A histidine sat at the start of a short loop between two helices, with a proline two places along and lysines and arginines on the surface around them. This patch belonged to our target, a bacterial transcriptional regulator of the BadM/Rrf2 family, and facing it was a helical minibinder of 82 residues. Every structure and outcome here was computed, and none came from a binding measurement.

The target's sequence: MQVSKTLDYAVRSLTYLSKEPVGRLSIKEISQNQHIPLNYLAKIMRKLVNKGIVQSMVGPEGGYVLRKSPREITLREVYEAIEGDFRMIDCMEKDSICILHENCAQLPVWDKLQISMVKILESTTLEDMLKQKREVM

The starting binder's sequence: SIDELLAKGPPELRRRLVDQHAEDSREAIAEGDTDGYDPALEREVLLAIPGITDEEIDRVLSEQRQALAEHARRRVEEERRQ

Modelled complex:
């Protein structure tokens, strides 16, 4: 299971935005720093604005700001803004069409895994991720 | 930094970054995410890549234009079938 490219770009953009002292960055600045094409980044920022994680600033100076502190931004809400609800398999969606749903021997296993992964996402903040840098080099 | 790696590294590293940039842009356009299309600003973004050539920039911008045209043709064709 891999983190999607879109989620990776979103987390990188948010991390960069959280390090800016003024707290505001233009789409050009994020695009250049993170090497994400403008139109792809615009897609990402739109999703983050819609979910209330960032705010788009109007006017000639424009740009984006975080709507709340990095310690208040969970990886769960970033994931949901980008990917939608977390599901291990299609049968766990509320509008599932799996005809074996009532007798599926797999669902208990996937449900347990899903609960565990959601707990990790809920307990991990953008600030937590910022603190974990020094080991990479 | 990535910029230092691009400046001092082999040309292949830059080429891979430019290829990824172009692919990401085409993917977003194909999905209908066209609001961020600004070729003049995109050129400025690309110029910040150390060692990038005018040929690489022109290729990326040309591929974006082609992807937009293809997206527009697909939308017209889908509407006609209804």
């Amino acid at each position: 299971m891999q983190v999607s490219k879109t989620l990776d770009y979103a987390v990188r953009s948010l991390t960069y935005l959280s390090k800016e002292p003024v707290g505001r960055l233009s789409i050009k600045e994020i695009s250049q720093n993170q090497h994400i094409p403008l139109n792809y980044l615009a897609k990402i920022m739109r999703k983050l604005v819609n979910k209330g994680i960032v705010q788009s600033m109007v006017g000639p100076e424009g740009g984006y700001v975080l709507r709340k502190s990095p310690r208040e931004i969970t990886l769960r809400e970033v994931y949901e803004a980008i990917e939608g609800d977390f599901r291990m398999i299609d049968c766990m969606e509320k509008d599932s069409i799996c005809i074996l749903h009532e007798n599926c021997a797999q669902l208990p296993v996937w449900d347990k895994l899903q609960i565990s992964m959601v707990k990790i996402l809920e307990s991990t903040t953008l600030e937590d991720m910022l603190k974990q840098k020094r080991e990479v080099m | 930094s990535i910029d230092e790696l691009l400046a001092k590294g082999p040309p292949e590293l830059r080429r891979r970054l430019v290829d990824q940039h172009a692919e990401d842009s085409r993917e977003a356009i194909a999905e209908g995410d066209t609001d961020g299309y600004d070729p003049a600003l995109e050129r400025e973004v690309l110029l910040a890549i150390p060692g990038i050539t005018d040929e690489e920039i022109d290729r990326v911008l040309s591929e974006q234009r082609q992807a937009l045209a293809e997206h527009a043709r697909r939308r017209v064709e889908e509407e006609r079938r209804q």

That histidine was the target's His35, and in the starting model the binder's Ile2 and Leu17 rested against it. The binder's second helix crossed the target's Pro37 and Tyr40, while its third lay along the target's Lys28, Ser31, Gln32 and Leu38. Acidic binder side chains formed salt bridges with the target's Lys5, Lys28, Lys43 and Arg46. Each mutant was made from the current lead, meaning the best binder so far, and judged against it.

The first mutant changed leucine 41 to tryptophan and valine 45 to isoleucine, and it underperformed in silico. Both positions lay on the binder's third helix. Leu41 had touched the target's Lys28 and Leu38, whereas tryptophan kept only Leu38. Isoleucine retained valine's partners. Elsewhere the binder's Ile49 gained contact with the target's His35, but its Asp35 lost the salt bridge to the target's Arg46. The added bulk may have shifted the binder, though neither swap was tested alone.

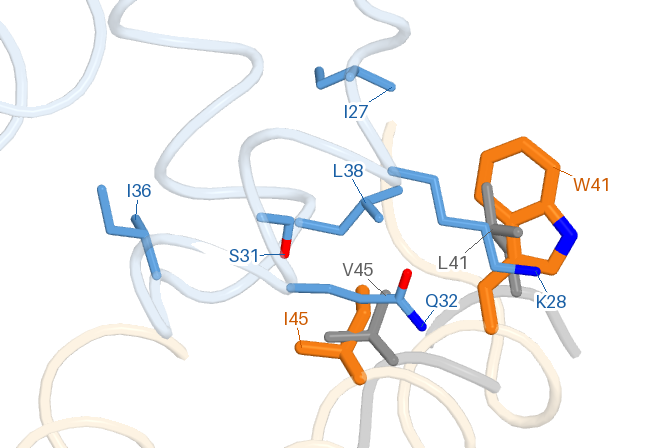
Leucine 41 to tryptophan and valine 45 to isoleucine near the target's Lys28, Ser31, Gln32 and Leu38, with old side chains in gray, new ones in orange and target residues in blue. Throughout, dashed lines are the polar contacts of just the one model drawn; the text goes by what most predictions agree on, which may be fewer bonds.

Next came isoleucine 2 to leucine, aspartate 33 to tyrosine and glutamate 42 to tyrosine, a combination predicted to bind more weakly. Leu2 still met the target's His35, and Tyr42 lay against the target's Pro37 and Leu38 in place of a backbone hydrogen bond. In the binder's loop, Tyr33 stayed on the target's Lys43 but, being uncharged, gave up the salt bridge to Arg46. The binder's Ser25 also lost its hydrogen bonds to the target's Asn39. Perhaps the new packing could not repay these polar losses.

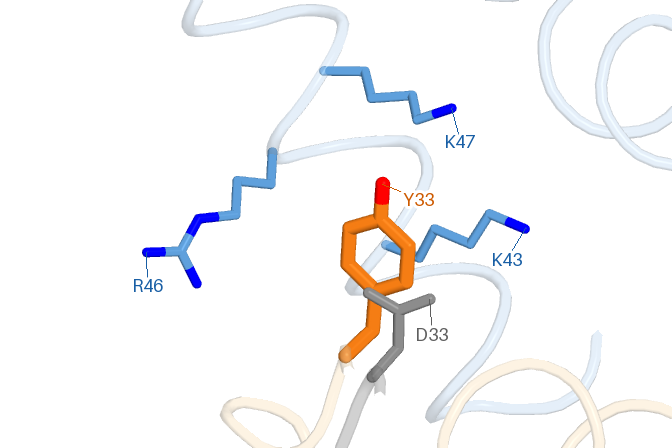
Aspartate 33 to tyrosine beside the target's Lys43, Arg46 and Lys47.

Changing serine 25 to histidine, alanine 28 to histidine and isoleucine 49 to asparagine was computed to be highly unfavorable. The binder could no longer be placed reliably, so there were no new contacts to read. Ser25 and Ala28 had been small second-helix residues facing the target's Pro37, Asn39 and Tyr40, while Ile49 had only grazed His35. Crowding by the two rings seemed a plausible cause, but an unproven one.

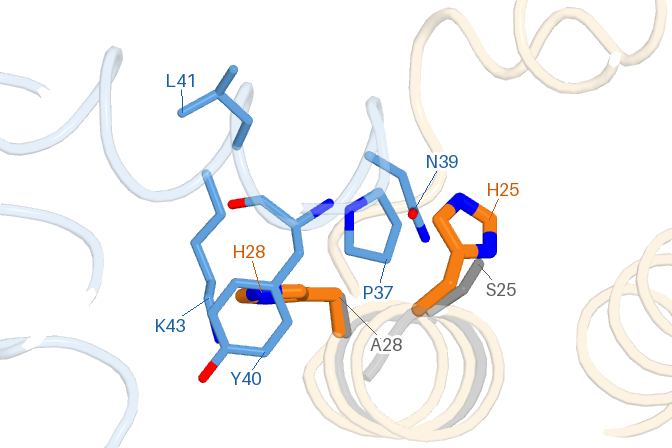
Serine 25 to histidine and alanine 28 to histidine, laid onto the earlier design's pose near the target's Pro37, Asn39 and Tyr40.

A mutant with aspartate 24 to leucine, glutamate 27 to aspartate and alanine 48 to glutamine underperformed the starting design in silico. The binder's Asp24 had formed a salt bridge with the target's Lys5, hydrogen bonded to Tyr9, and touched Pro37 and Tyr40. Leucine kept only the packing against the two tyrosines. The shorter acid at position 27 also lost Lys5, while Gln48 stayed on the target's Gln32. Leaving that lysine without either acidic partner probably outweighed a new hydrogen bond from the binder's Gln20 to the target's Tyr9.

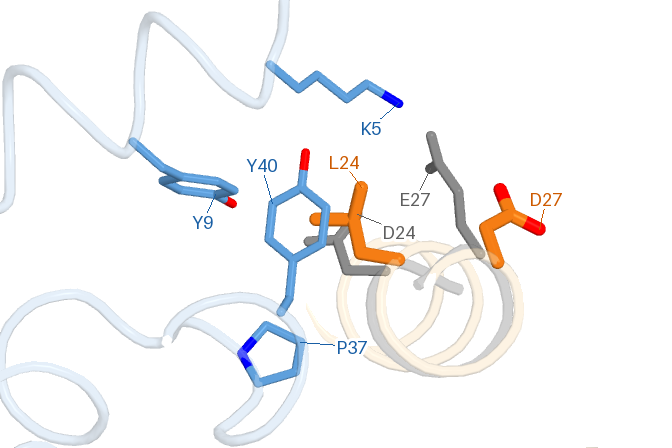
Aspartate 24 to leucine and glutamate 27 to aspartate, with the target's Lys5, Tyr9, Pro37 and Tyr40.

With aspartate 33 to histidine and glycine 36 to tyrosine, the binder was predicted to bind more tightly. Both swaps fell in the loop between its second and third helices. Glycine, lacking a side chain, had hardly reached the target, but the tyrosine settled against the target's Ile27 and Ala42. His33 stayed on the target's Lys43 and replaced the salt bridge to Arg46 with a hydrogen bond, and the binder's Ile49 closed onto the target's His35. Covering a nonpolar patch with an aromatic ring was an appealing explanation, although the credit belonged to the pair. This mutant became the current lead.

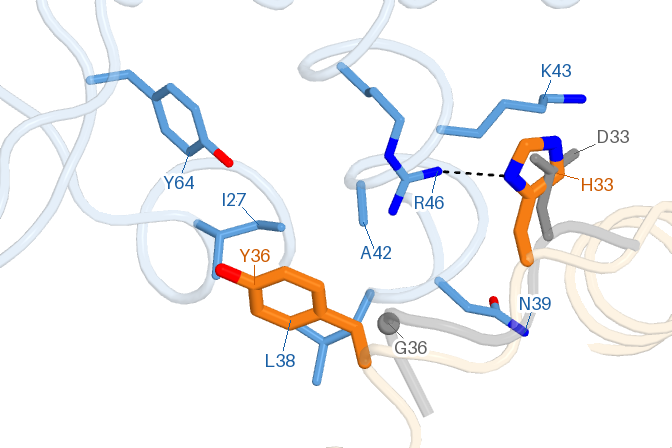
Glycine 36 to tyrosine and aspartate 33 to histidine among the target's Ile27, Ala42, Lys43 and Arg46.

On that background, aspartate 24 to glutamate, histidine 33 to aspartate and glutamate 42 to alanine were together computed to be very unfavorable. Glu24 kept all of aspartate's partners, Asp33 recovered its salt bridge to the target's Arg46, and position 42 made little contact before or after. The visible loss was at the binder's Ser25, which let go of the target's Pro37 and Asn39. A longer side chain next door may have nudged the helix, but the swapped residues' own contacts did not explain so large a drop.

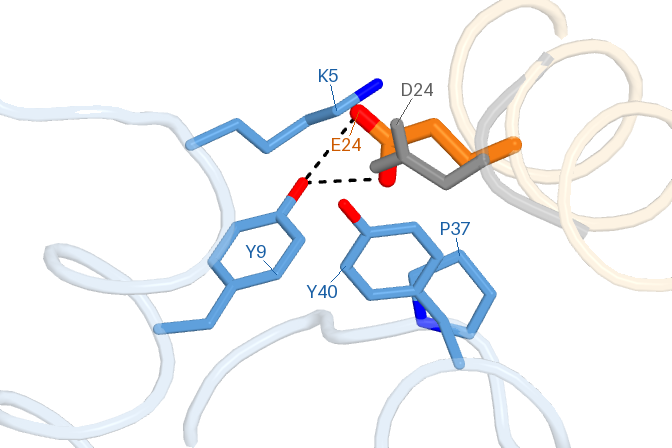
Aspartate 24 to glutamate facing the target's Lys5, Tyr9, Pro37 and Tyr40.

The single swap of arginine 65 to aspartate left predicted binding about the same. This position on the binder's fourth helix had no lasting contact with the target in either form, which probably explained why a charge reversal mattered so little. The current lead kept its arginine.

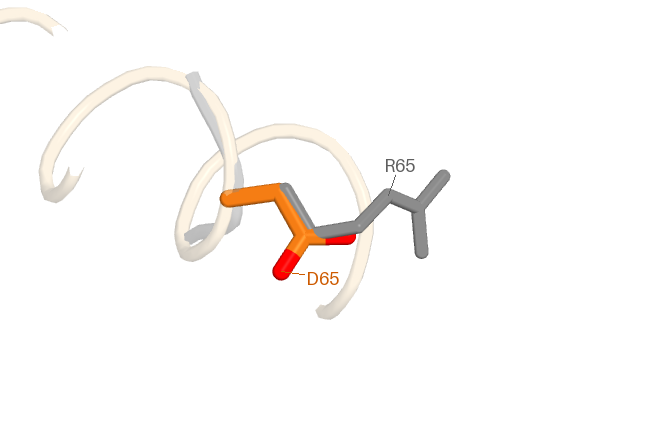
Arginine 65 to aspartate, with no target residue near enough to be drawn.

Lysine 8 to alanine, glutamate 42 to glutamine and glutamine 64 to glutamate came together, and this mutant outperformed the current lead in silico. Only position 42 engaged the target: glutamate had skimmed the target's Pro37 and Leu38, and the neutral amide now hydrogen bonded to Asn39. Meanwhile the binder's His33 lost its hydrogen bond to the target's Arg46, and some packing on the target's Lys28 disappeared. The new bond may have helped, but effects of the other swaps on helix stability or overall charge could not be excluded. All three were carried forward.

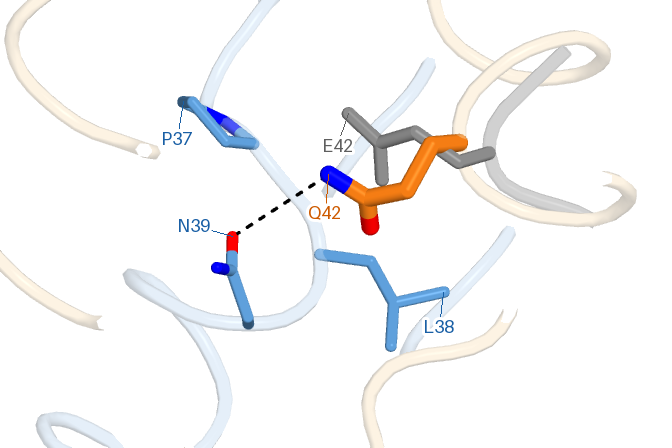
Glutamate 42 to glutamine next to the target's Pro37, Leu38 and Asn39.

Swapping valine 45 to tyrosine gave a mutant predicted to bind much more weakly. Valine had nestled among the target's Ser31, Gln32 and Leu38. Tyrosine kept Gln32 and reached over to hydrogen bond with His35, but it left Ser31 and Leu38, and the binder's Leu41 lost Leu38 too. The ring was apparently too large for the space that valine filled.

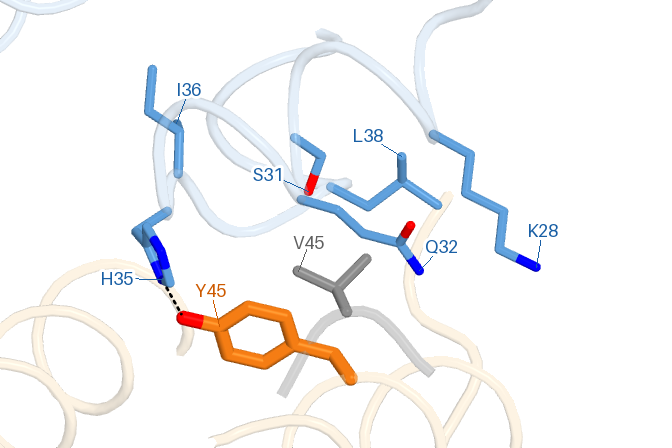
Valine 45 to tyrosine, with the target's Ser31, Gln32, His35 and Leu38.

Leucine 17 to glutamate was computed to be strongly unfavorable. From the binder's second helix, leucine had pressed against the target's His35, which glutamate scarcely reached. The hydrogen bond from the binder's Gln42 to the target's Asn39 also went. Either the new charge or the loss of nonpolar surface could have been responsible.

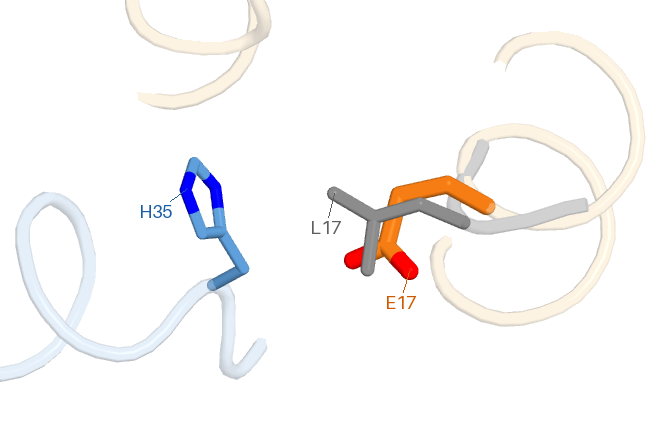
Leucine 17 to glutamate beside the target's His35.

At the same position, leucine 17 to glutamine underperformed in silico by a wide margin. Glutamine likewise made only glancing contact with the target's His35, and the binder's Ile2 and Asp3 lost their hold on that histidine as well. Since a neutral side chain also fared badly, the likelier lesson was that the ring needed a hydrophobic partner here.

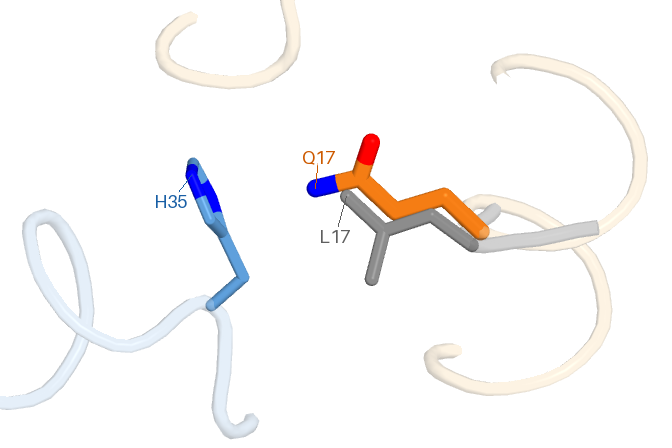
Leucine 17 to glutamine beside the target's His35.

The pairing of glutamate 44 to asparagine with valine 45 to tyrosine was predicted to bind far more weakly, and it yielded no trustworthy model of the complex. Glu44 had formed a salt bridge with the target's Lys28, which asparagine could not supply. The tyrosine had already been costly alone, so the asparagine's share remained unknown.

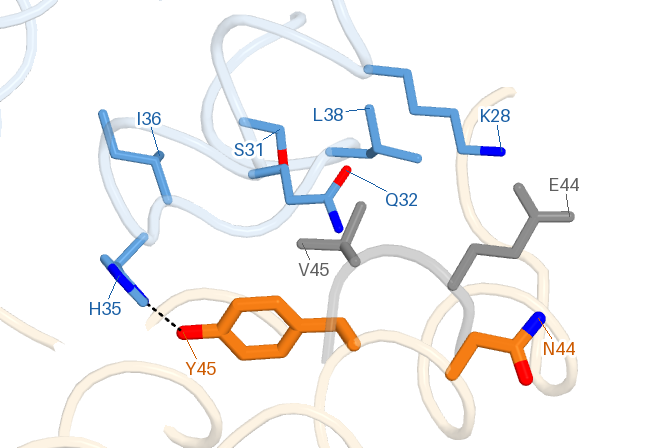
Glutamate 44 to asparagine and valine 45 to tyrosine, with the target's Lys28, Ser31, Gln32 and Leu38.

Then came alanine 28 to leucine, computed to be severely unfavorable. Alanine's methyl group had fitted against the target's Asn39 and Tyr40, and with leucine the binder found no dependable placement. This single swap suggested very little spare room, in keeping with the earlier mutant that had carried histidine there.

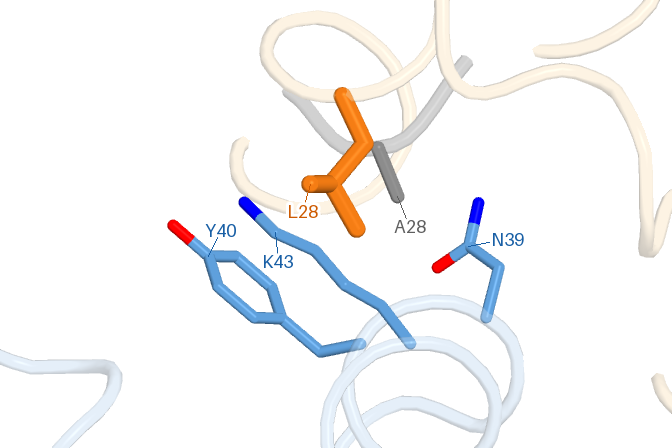
Alanine 28 to leucine near the target's Asn39, Tyr40 and Lys43.

The mutant carrying tyrosine 37 to asparagine was predicted to bind more tightly. The tyrosine had only brushed the target's Asn39, and asparagine made no stable contact, so the benefit seemed indirect. In the same binder loop, His33 gained packing on the target's Asn39 and regained its hydrogen bond to Arg46, while Asp35 picked up a backbone hydrogen bond with Asn39. The binder's Ser25 and Gln42 gave up their own hydrogen bonds to Asn39. Asparagine, common in turns, may have let the loop settle more comfortably. This became the current lead.

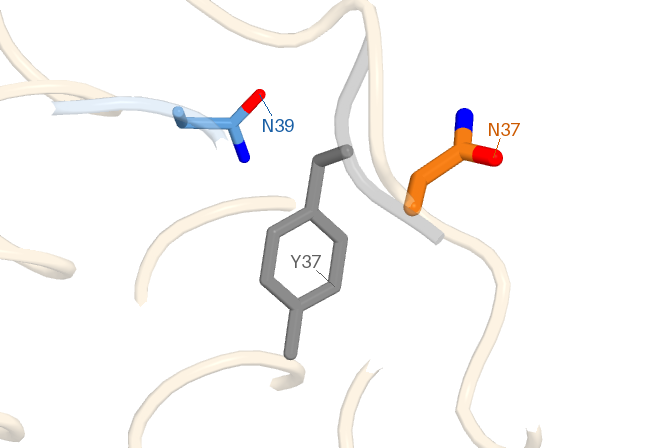
Tyrosine 37 to asparagine near the target's Asn39.

Threonine 34 to asparagine was computed to be roughly neutral. Both of these polar side chains lay at the very edge of contact with the target's Asn39. The binder's His33 lost its packing on that residue at no evident cost, and the swap was not kept.

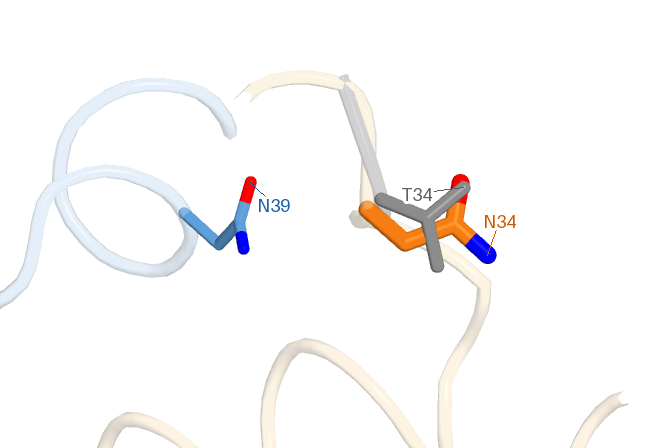
Threonine 34 to asparagine near the target's Asn39.

With serine 25 to aspartate, the binder greatly underperformed in silico. Serine had sat against the target's Pro37. Aspartate instead touched the target's Asn39 and formed a salt bridge with Lys43, with the binder in a different pose. A larger, charged group was probably ill suited to the spot beside the proline, and a new salt bridge did not make up for the move.

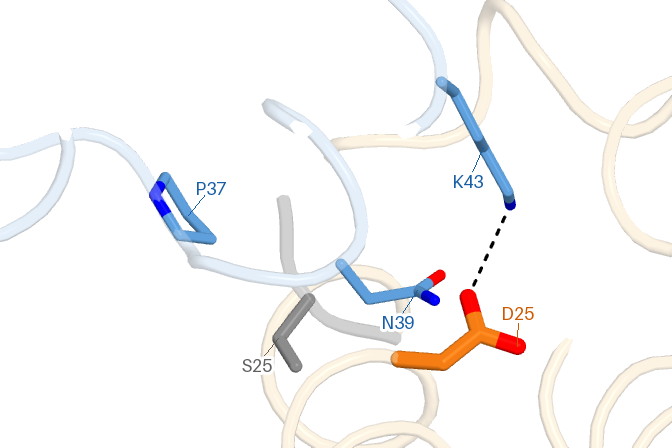
Serine 25 to aspartate, with the target's Pro37, Asn39 and Lys43.

Combining isoleucine 2 to leucine, histidine 33 to serine and glutamate 44 to threonine made little difference to predicted binding. Leu2 held the target's His35 but not Gln34. Ser33 left the target's Lys43 and Arg46 and hydrogen bonded to the backbone of Asn39, while Thr44 still touched the target's Lys28 without a salt bridge. Either the lost contacts were dispensable or gains offset losses. The current lead stayed as it was.

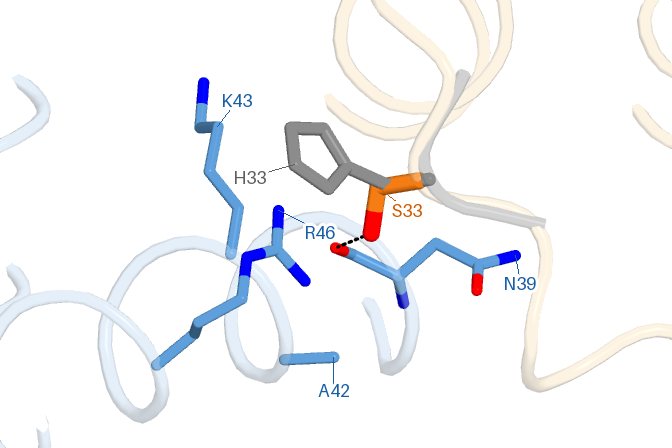
Histidine 33 to serine among the target's Asn39, Ala42, Lys43 and Arg46.

Histidine 21 to tyrosine together with alanine 48 to tyrosine was computed to be unfavorable. The original residues had touched the target's Pro37 and Gln32, respectively. In the new model the binder had moved to another surface, with Tyr21 on the target's Lys112 and Leu113 and Tyr48 on its Trp110. One or both rings may have fitted poorly at the original site.

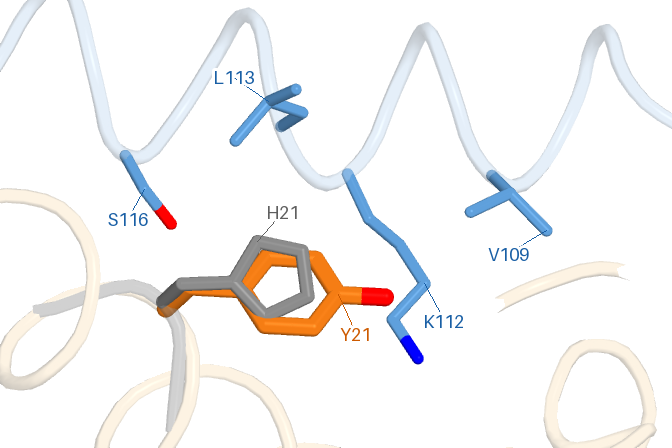
Histidine 21 to tyrosine, with the old binder laid onto the new pose near the target's Val109, Lys112, Leu113 and Ser116.

The best design overall was therefore the one that had gained tyrosine 37 to asparagine, on top of lysine 8 to alanine, aspartate 33 to histidine, glycine 36 to tyrosine, glutamate 42 to glutamine and glutamine 64 to glutamate. It far outperformed the starting binder in silico, and its interface was predicted with confidence.

Its sequence: SIDELLAAGPPELRRRLVDQHAEDSREAIAEGHTDYNDPALQREVLLAIPGITDEEIDRVLSEERQALAEHARRRVEEERRQ

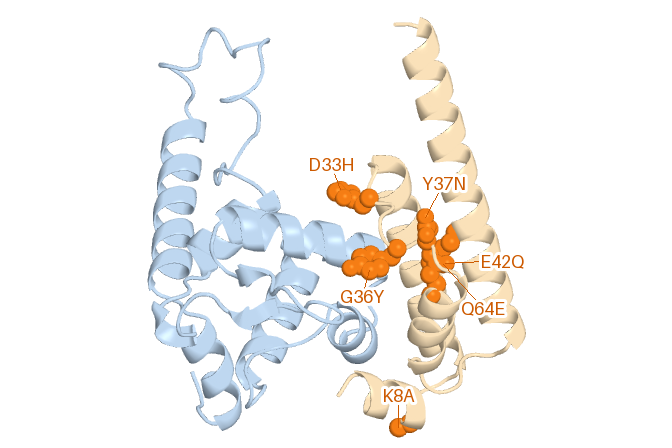
The whole final complex, with the target in pale blue, the binder in pale orange and the side chains that differ from the start as orange spheres.

So what did this target want from a binder? The predictions favored hydrophobic cover for the target's His35, supplied by the binder's Leu17 alongside Ile2 and Ile49. They favored small side chains where the binder's helices came close: Ser25 against the target's Pro37, Ala28 against Asn39 and Tyr40, and Val45 among Ser31, Gln32 and Leu38. The binder's Asp24, Glu27, Glu31 and Asp35 answered the target's Lys5, Lys43 and Arg46, although none of those acids was swapped alone.

The binder's loop offered more freedom. There the predictions favored His33 together with a Tyr36 lying on the target's Ile27, Leu38 and Ala42, and they preferred asparagine to tyrosine at binder position 37. What they most clearly advised against was a polar side chain at binder position 17, an aspartate at 25, or a bulky residue at 28 or 45, even when the swap brought a new hydrogen bond or salt bridge.